# Antibody side chains against a Morus notabilis disease resistance protein

The binder covered a patch of short helices and adjoining loops on a disease resistance protein from Morus notabilis, possibly a single domain of it. Exposed methionine, proline, histidine and aromatic side chains lay there among polar residues and accessible backbone.

Target sequence: MPCLHSLKITKCHNLEKLPDFLQMTPLQNLSIKKSKILQRNVRKGTGKEWYKIFHVPNIQINKKYVQKNGVWIQKDESDDGETSSSE

Starting antibody Fv: VH: EVQLVESGGGLVQPGGSLRLSCAASGFTFSNALMHWVRQAPGKGLEWVAYIVIYSGTISYADSVKGRFTISADTSKNTAYLQMNSLRAEDTAVYYCARGAPLGGSPSEPGLFNAMDYWGQGTLVTVSS VL: DIQMTQSPSSLSASVGDRVTITCRASQSIEKVLAWYQQKPGKAPKLLIYSASTLQSGVPSRFSGSRSGTDFTLTISSLQPEDFATYYCQQSFGAPWTFGQGTKVEIK

The two are predicted to dock like this:
């Protein structure tokens, strides 16, 4: 039985793309930090790589959730509320 | 081999509720992506919602947010669409469809993002 | 939301004709586009995914191609069973969206 599957990508400054197999991988958690090019490429709606990870229920970019418990974090509801108080 | 069978459609008054079911067989349900897609009479296809079964990750079309709830029961291999506060514009044939299950062959990348099998549909009519 | 604009909305053709249907995305969707065939009273059937990959069991007369945000479905020699409505669909970003459909009719 698969347990929690997590992937952390940190300080990968030149990484532009995610491996294609992630689209087929039942990850639970994805965290991307200090990886400027990849962070741009995984932006919801505009990033080239978002379609590979939309299925992941918990996605953080620089400690900020963009998807949590399977629900997208809309800009207005989440970004404003987490800007000053989140860890 | 792969089968999807919708049920629960019918005639309902505006403001009413219905629950649709999509019974699945012939594949690993727990790793699949399941969709509801609707088609109003004489109109095109409209995506309604998806659920990634293993995690419960969901998304809705704006036209149904707050009124419809997608869910699944892995013990019954069944996806559901709870439709509340129904309106005349919700009248349609409702299809369930699947994306290929996660953990499948690497030779079919991208099939998870497509709807490779569809049920026969169930008609929902919202009318006085 | 990503809009998918399909053209033409309908066309008439004879058996044996080469048929081309075009779908344009309102923004980049990479190659994350599928084509479906639907006959009256039936569910859609997947023809092509990832813009150009033929689904198992689909005849080789169907093909798909991409140029930027323009996508094309081609039927190289139309058969009687190909008279149907065709839809493109993006699954790059939610909400997932379909084109308006192209009805292919017998001339």
């Amino acid at each position: 039985m698969p347990c929690l599957h997590s992937l952390k990508i940190t300080k990968c400054h030149n990484l532009e793309k995610l491996p294609d197999f992630l689209q087929m991988t039942p990850l639970q958690n994805l965290s991307i930090k200090k990886s400027k090019i990849l962070q741009r490429n995984v932006r919801k709606g505009t990033g080239k790589e978002w379609y590979k990870i939309f299925h992941v229920p918990n996605i953080q970019i620089n400690k900020k959730y963009v998807q949590k418990n399977g629900v997208w974090i809309q800009k207005d509801e989440s970004d404003d509320g987490e800007t000053s108080s989140s860890e | 081999e792969v089968q999807l069978v919708e049920s629960g459609g019918g005639l309902v008054q505006p403001g009413g509720s219905l629950r649709l079911s999509c019974a699945a067989s012939g594949f690993t349900f727990s790793n699949a992506l399941m969709h509801w897609v609707r088609q109003a009479p004489g109109k095109g296809l409209e995506w309604v919602a998806y659920i990634v079964i293993y995690s419960g990750t969901i998304s809705y079309a704006d036209s149904v947010k707050g009124r419809f709830t997608i869910s699944a029961d892995t013990s019954k291999n069944t996806a559901y669409l709870q439709m509340n506060s129904l309106r005349a514009e919700d009248t349609a044939v409702y299809y369930c469809a699947r994306g290929a299950p996660l953990g499948g062959s690497p030779s079919e990348p991208g099939l998870f993002n497509a709807m490779d099998y569809w049920g026969q549909g169930t008609l929902v009519t919202v009318s006085s | 939301d990503i809009q998918m604009t399909q053209s033409p909305s309908s066309l008439s053709a004879s058996v044996g004709d080469r048929v081309t249907i075009t779908c344009r995305a309102s923004q980049s969707i990479e190659k994350v586009l599928a084509w479906y065939q639907q006959k009256p009273g039936k569910a859609p059937k997947l023809l092509i995914y990832s813009a150009s990959t033929l689904q198992s069991g689909v005849p080789s007369r169907f093909s798909g191609s991409r140029s930027g945000t323009d996508f094309t479905l081609t039927i190289s020699s139309l058969q009687p069973e190909d008279f149907a409505t065709y839809y493109c669909q993006q699954s790059f970003g939610a909400p997932w969206t379909f084109g308006q459909g192209t009805k292919v009719e017998i001339k």

Every structure and binding effect here was computed, and none was measured. Numbering runs sequentially along each chain, without an antibody numbering scheme. Binder residues carry VH or VL, and "the template" means the best design so far, on which each variant was built.

## 1. VH Y50->T + VH Y54->D

With VH Y50->T + VH Y54->D, the complex was predicted to form much less readily. VH Y50 had rested against target F54, while VH Y54 covered target P26, L27 and H55 and hydrogen-bonded to the L27 backbone. The variant could not be placed reliably. Trading both rings for small polar groups probably removed too much contact surface, and the starting design remained the template.

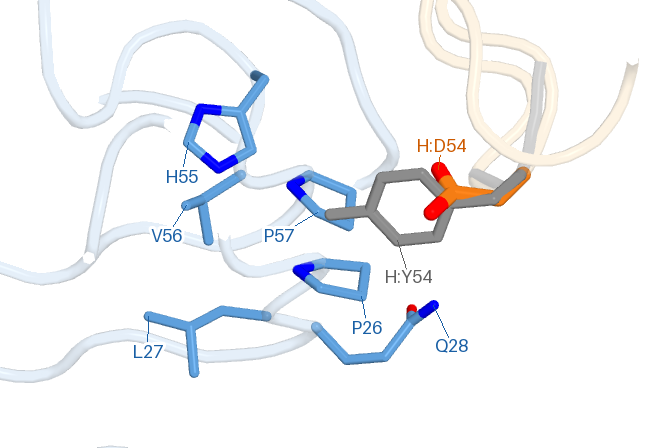
VH Y54->D overlaid on the earlier pose near target P26, L27 and H55, with the old side chain gray, the new one orange and target residues blue. Here and below, any dashes link polar atoms that lie close in one sampled model; the text counts only contacts that most of the models share.

## 2. VH Y50->Q + VH G104->F

VH Y50->Q + VH G104->F was classed as lowering predicted affinity. VH G104 had only grazed target M24, and no dependable pose emerged to show whether phenylalanine reached it. Losing the VH Y50 ring beside target F54 or stiffening CDR-H3 could each have been responsible.

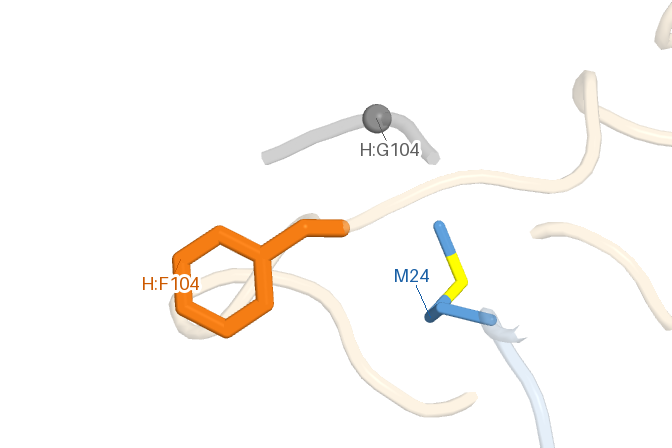
VH G104->F overlaid on the earlier pose beside target M24.

## 3. VH T57->I + VL E30->W

VH T57->I + VL E30->W looked like a better binder than the template in the model. VH T57 had hydrogen-bonded to the target H55 backbone and touched target G70. Isoleucine gave up that bond but nestled against both residues, plausibly benefiting from a similar branched shape with more nonpolar surface. VL W30 met target K48, as glutamate had.

VH L102 also gained target T25, while VL F92 lost target Y51 and VL W96 lost target F54. Neither swap could be credited alone, and both entered the template.

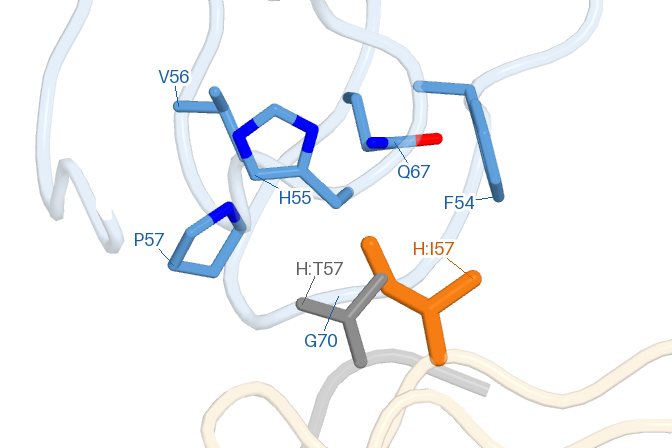
VH T57->I near target H55, P57 and G70.

## 4. VH I57->H

Per the model, VH I57->H probably lowered affinity sharply. The isoleucine had fitted against target H55 and G70, whereas the histidine variant had no trustworthy pose. A flat, polar ring seemed a poor substitute where the compact, branched threonine and isoleucine had both been accommodated.

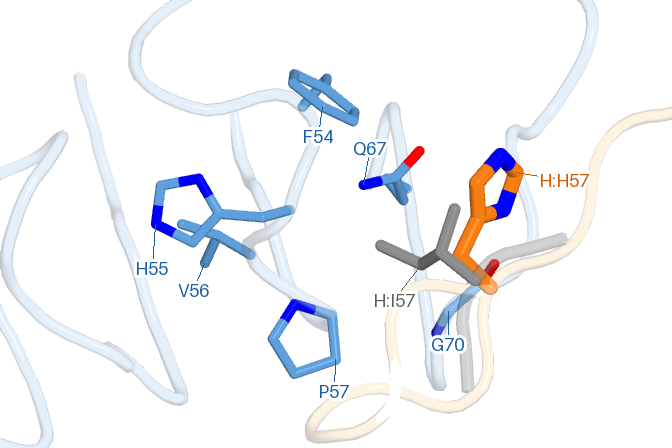
VH I57->H overlaid on the earlier pose near target H55 and G70.

## 5. VH Y54->L + VH G103->L

Owing to VH Y54->L + VH G103->L, the modelled complex weakened greatly. In the template, VH Y54 spanned target P26, L27, H55 and P57 and hydrogen-bonded to the L27 and H55 backbones. VH G103 shared a backbone hydrogen bond with target M24. The variant's placement was uncertain, but leucine lacks tyrosine's ring and hydroxyl and is less flexible in its backbone than glycine, so either swap could have hurt.

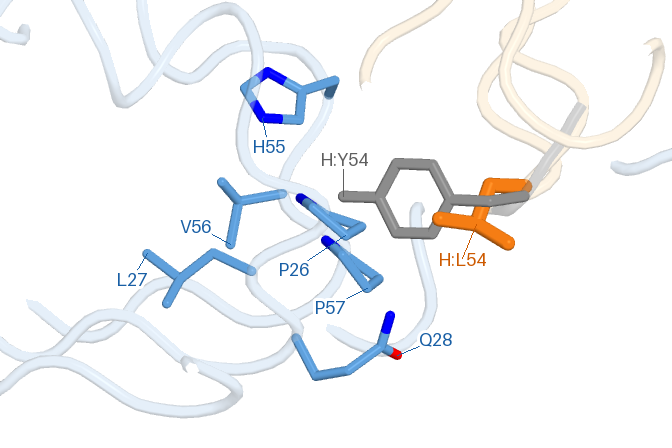
VH Y54->L near target P26, L27, H55 and P57.

## 6. VH P109->I + VH L111->A

With VH P109->I + VH L111->A, the complex was expected to form more readily. VH P109 had touched only target Q23, while isoleucine extended across target D20, Q23 and M24. VH 111 had no lasting target contact before or after, and VL W30 moved from target K48 to Y51.

Wider coverage of the helix was a plausible explanation, though removing proline or trimming leucine might also have helped the loop settle. Both swaps were carried forward.

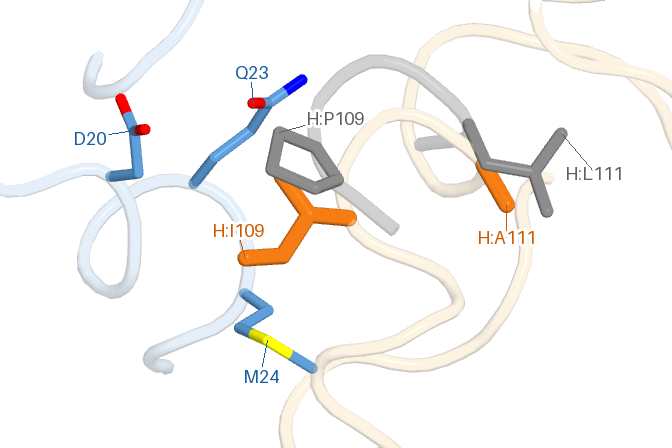
VH P109->I + VH L111->A near target D20, Q23 and M24.

## 7. VH I57->Q + VH F112->H

VH I57->Q + VH F112->H came out as strongly affinity-lowering in the prediction. VH Q57 kept target G70 but lost H55. VH F112 had lain against target F54 and H55, and histidine kept F54 while turning toward target Q23 and M24, hydrogen-bonding to the Q23 backbone.

VH N113 lost its bond to the target Y51 backbone. New contacts, including VH N113 and VL W96 with target F54, apparently could not compensate for this and the reduced nonpolar cover on target H55.

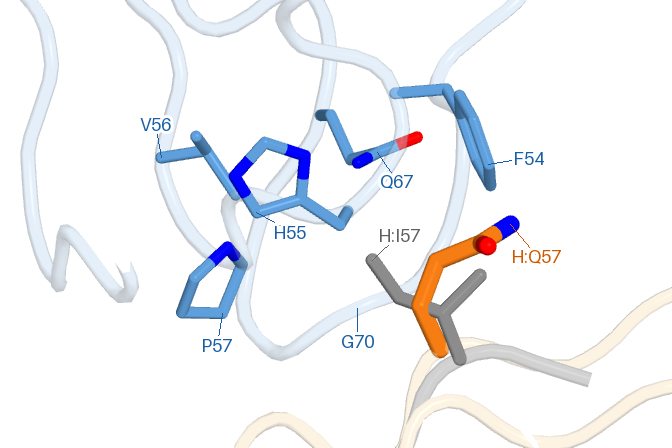
VH I57->Q near target H55 and G70.

## 8. VH N113->S + VL F92->V

VH N113->S + VL F92->V looked like a far worse binder than the template in the model. VH N113 had hydrogen-bonded to target Q23 and the Y51 backbone, but serine merely brushed those residues and target F54. VL F92 had leaned on target G47 and K48, while valine only skimmed target W50. Both replacements were probably too short, despite a backbone hydrogen bond gained from VH G110 to target Q23.

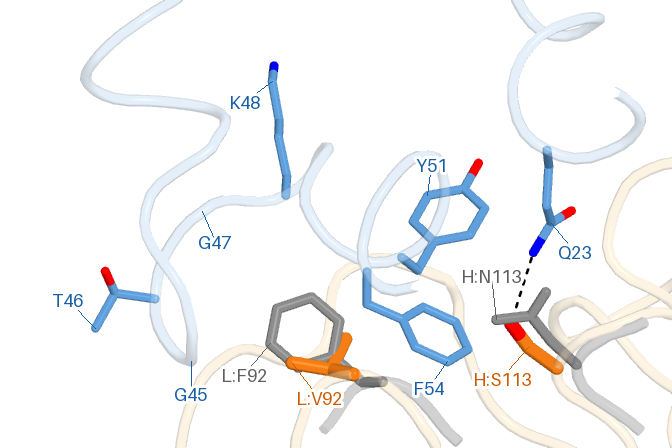
VL F92->V + VH N113->S near target Q23, G47, K48 and Y51.

## 9. VH N113->F

According to the model, VH N113->F probably cut affinity severely. Phenylalanine could not make asparagine's hydrogen bonds and met target F21 instead. The pose shifted, VH L102 and VH F112 lost target H55, and VH I109 lost target D20. Together with the serine variant, this suggested that the position needed a polar group of the right length.

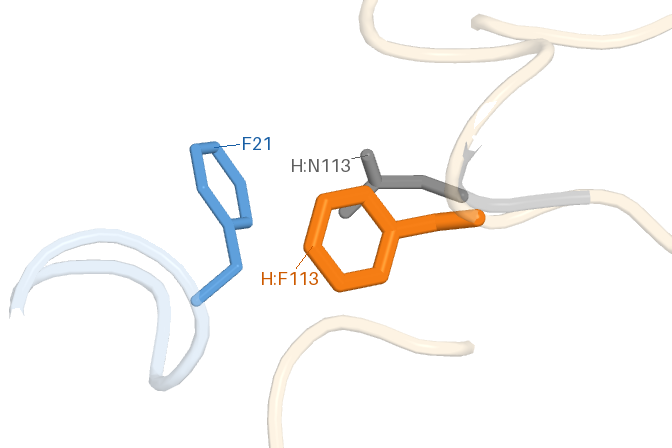
VH N113->F beside target F21, with the old binder overlaid on the new pose.

## 10. VH I57->R + VH L102->Y

VH I57->R + VH L102->Y left the predicted complex much weaker. Arginine kept target G70, lost H55 and brought its positive charge near target K44, a likely repulsion. VH L102 had covered target M24, T25, P26 and H55, and tyrosine exchanged T25 and P26 for Q23. The pose shifted, separating VH F112 from target F54 and H55 and breaking the bond from VH N113 to target Y51. Charge, bulk or both could have been the cause.

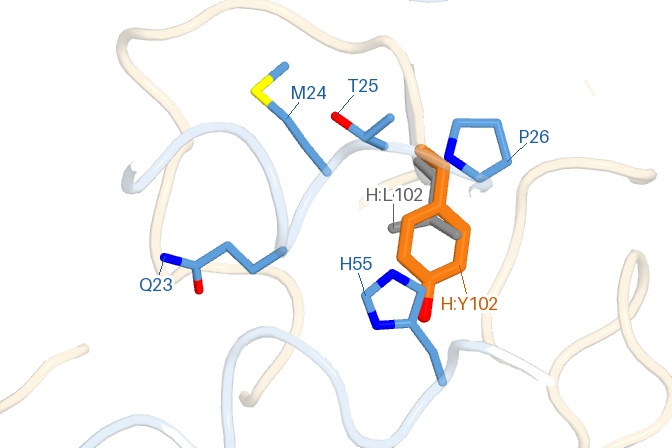
VH L102->Y near target Q23, M24, T25, P26 and H55.

## 11. VH G110->L

After VH G110->L, the complex was computed to form far less readily. Glycine had only brushed target Q23, and leucine made fuller contact, so the contacts did not explain the loss. The loop may have needed a backbone conformation that glycine adopts more easily.

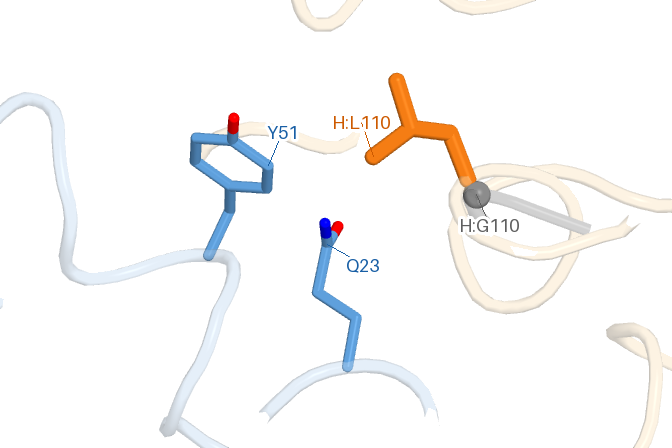
VH G110->L near target Q23 and Y51.

## 12. VH P106->Y

VH P106->Y was predicted to be roughly affinity-preserving. Proline had been at the edge of contact with target M24, and tyrosine settled against it. The site seemed to have room for a ring without rewarding it, and the template kept proline.

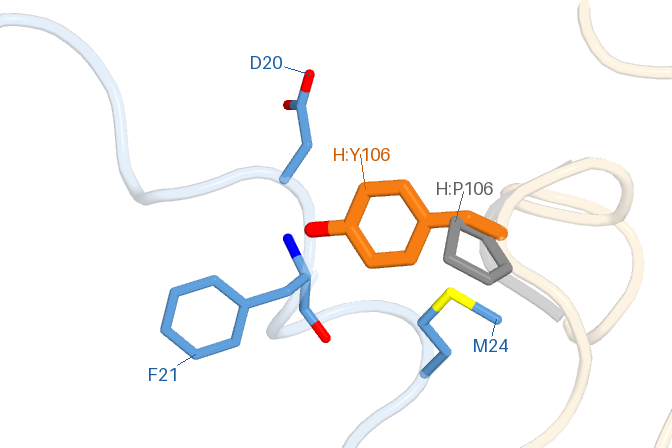
VH P106->Y near target D20, F21 and M24.

## 13. VH L33->V + VH Y50->N

In the model, VH L33->V + VH Y50->N looked like a much poorer binder than the template. VH L33 had lightly touched target F54, and VH Y50 had sat against it. No reliable pose was found. Threonine, glutamine and asparagine at VH 50 had now all accompanied that result, suggesting that the ring mattered, though each came with a second swap.

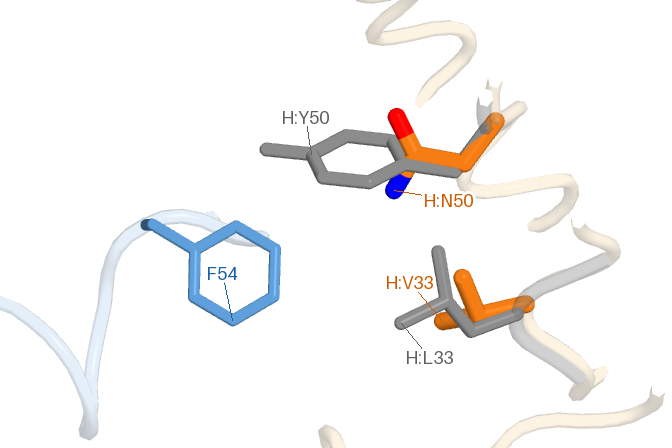
VH Y50->N + VH L33->V overlaid on the earlier pose beside target F54.

## 14. VL W30->E

Per the model, VL W30->E probably boosted affinity. Tryptophan had been touching only target Y51, while the restored glutamate reached both K48 and Y51. Its length and negative charge plausibly suited the lysine. This reversion became the template, and it hinted that the earlier gain with VH T57->I + VL E30->W came from isoleucine, although the rest of the binder had changed since.

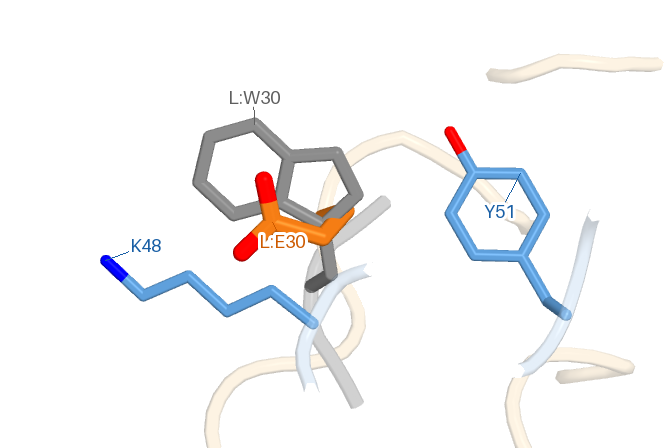
VL W30->E beside target K48 and Y51.

## 15. VH V52->L + VH I109->L

Owing to VH V52->L + VH I109->L, the computed complex weakened considerably. Leucine at VH 52 still touched target H55, but at VH 109 it lost isoleucine's contacts with target D20 and M24. VH Y54 lost its packing against target H55 and P57, VH N113 switched from the target Y51 backbone to Q23, and VH F112 gained target M24. Even these conservative swaps apparently disturbed the fit, perhaps because leucine branches farther from the backbone.

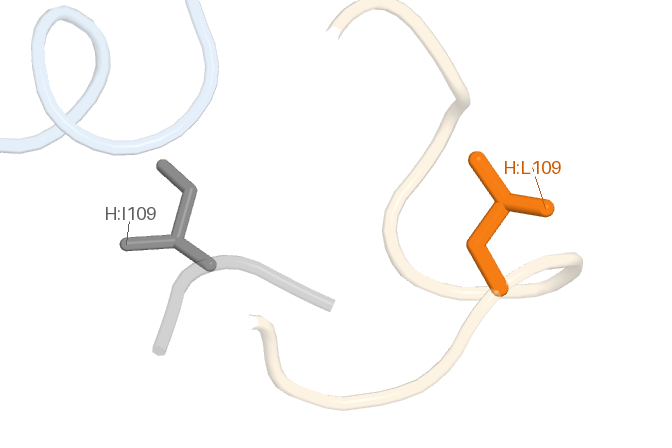
VH I109->L with the old binder overlaid on the new pose and no target residue near enough to draw.

## 16. VH F112->N

With VH F112->N, the complex was predicted to form much less readily. Phenylalanine had bridged target F54 and H55, while asparagine touched only Q23. VH N113 lost its bond to the target Y51 backbone, and VL E30 lost Y51 too. As with histidine, a smaller, more polar residue seemed unable to hold this aromatic patch, and here the swap stood alone.

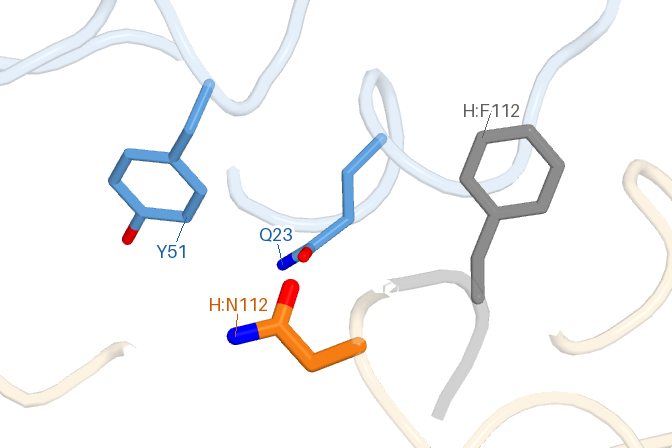
VH F112->N near target Q23 and Y51, with the old binder overlaid on the new pose.

## 17. VH I57->A + VL E30->D

VH I57->A + VL E30->D was rated as heavily lowering predicted affinity. Alanine kept target G70 but lost H55. Aspartate hydrogen-bonded to target Y51 but no longer reached K48. VH Y54 lost its bond to the target H55 backbone, although VH L33 and VH V52 gained target F54. Either shortened side chain could have accounted for the decline.

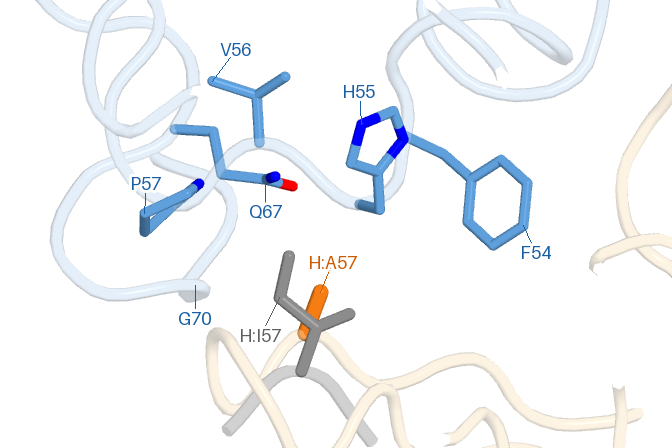
VH I57->A near target H55 and G70.

## The resulting design and the target's preferences

The best design was variant 14, which differed from the start by VH T57->I + VH P109->I + VH L111->A. It was predicted to bind far better, with a confidently modelled interface.

Final sequence: VH: EVQLVESGGGLVQPGGSLRLSCAASGFTFSNALMHWVRQAPGKGLEWVAYIVIYSGIISYADSVKGRFTISADTSKNTAYLQMNSLRAEDTAVYYCARGAPLGGSPSEIGAFNAMDYWGQGTLVTVSS VL: DIQMTQSPSSLSASVGDRVTITCRASQSIEKVLAWYQQKPGKAPKLLIYSASTLQSGVPSRFSGSRSGTDFTLTISSLQPEDFATYYCQQSFGAPWTFGQGTKVEIK

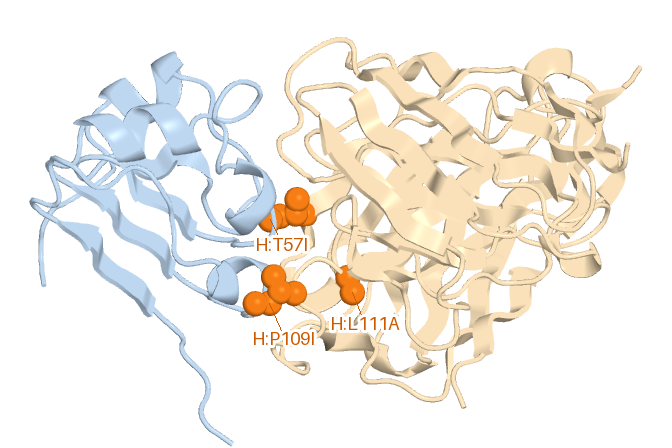
The whole final complex, with the target pale blue, the binder pale orange and side chains that differ from the start as orange spheres.

The predictions favored aromatic and branched nonpolar side chains around target F54 and H55: tyrosine at VH 50, phenylalanine at VH 112, valine at VH 52 and isoleucine at VH 57. Tyrosine at VH 54 added both a ring and hydrogen bonds to the target backbone. Along target D20 to P26, they favored leucine at VH 102 and isoleucine at VH 109, with glycines at VH 103 and VH 110. Around target K48 and Y51, they preferred glutamate at VL 30, phenylalanine at VL 92 and asparagine at VH 113 for its bond to the Y51 backbone.

Single swaps argued most directly against histidine at VH 57, leucine at VH 110, asparagine at VH 112, phenylalanine at VH 113 and tryptophan at VL 30. Paired swaps also cautioned against removing the CDR-H2 tyrosines, shortening the side chains that reached target H55 or K48, and placing positive charge near target K44.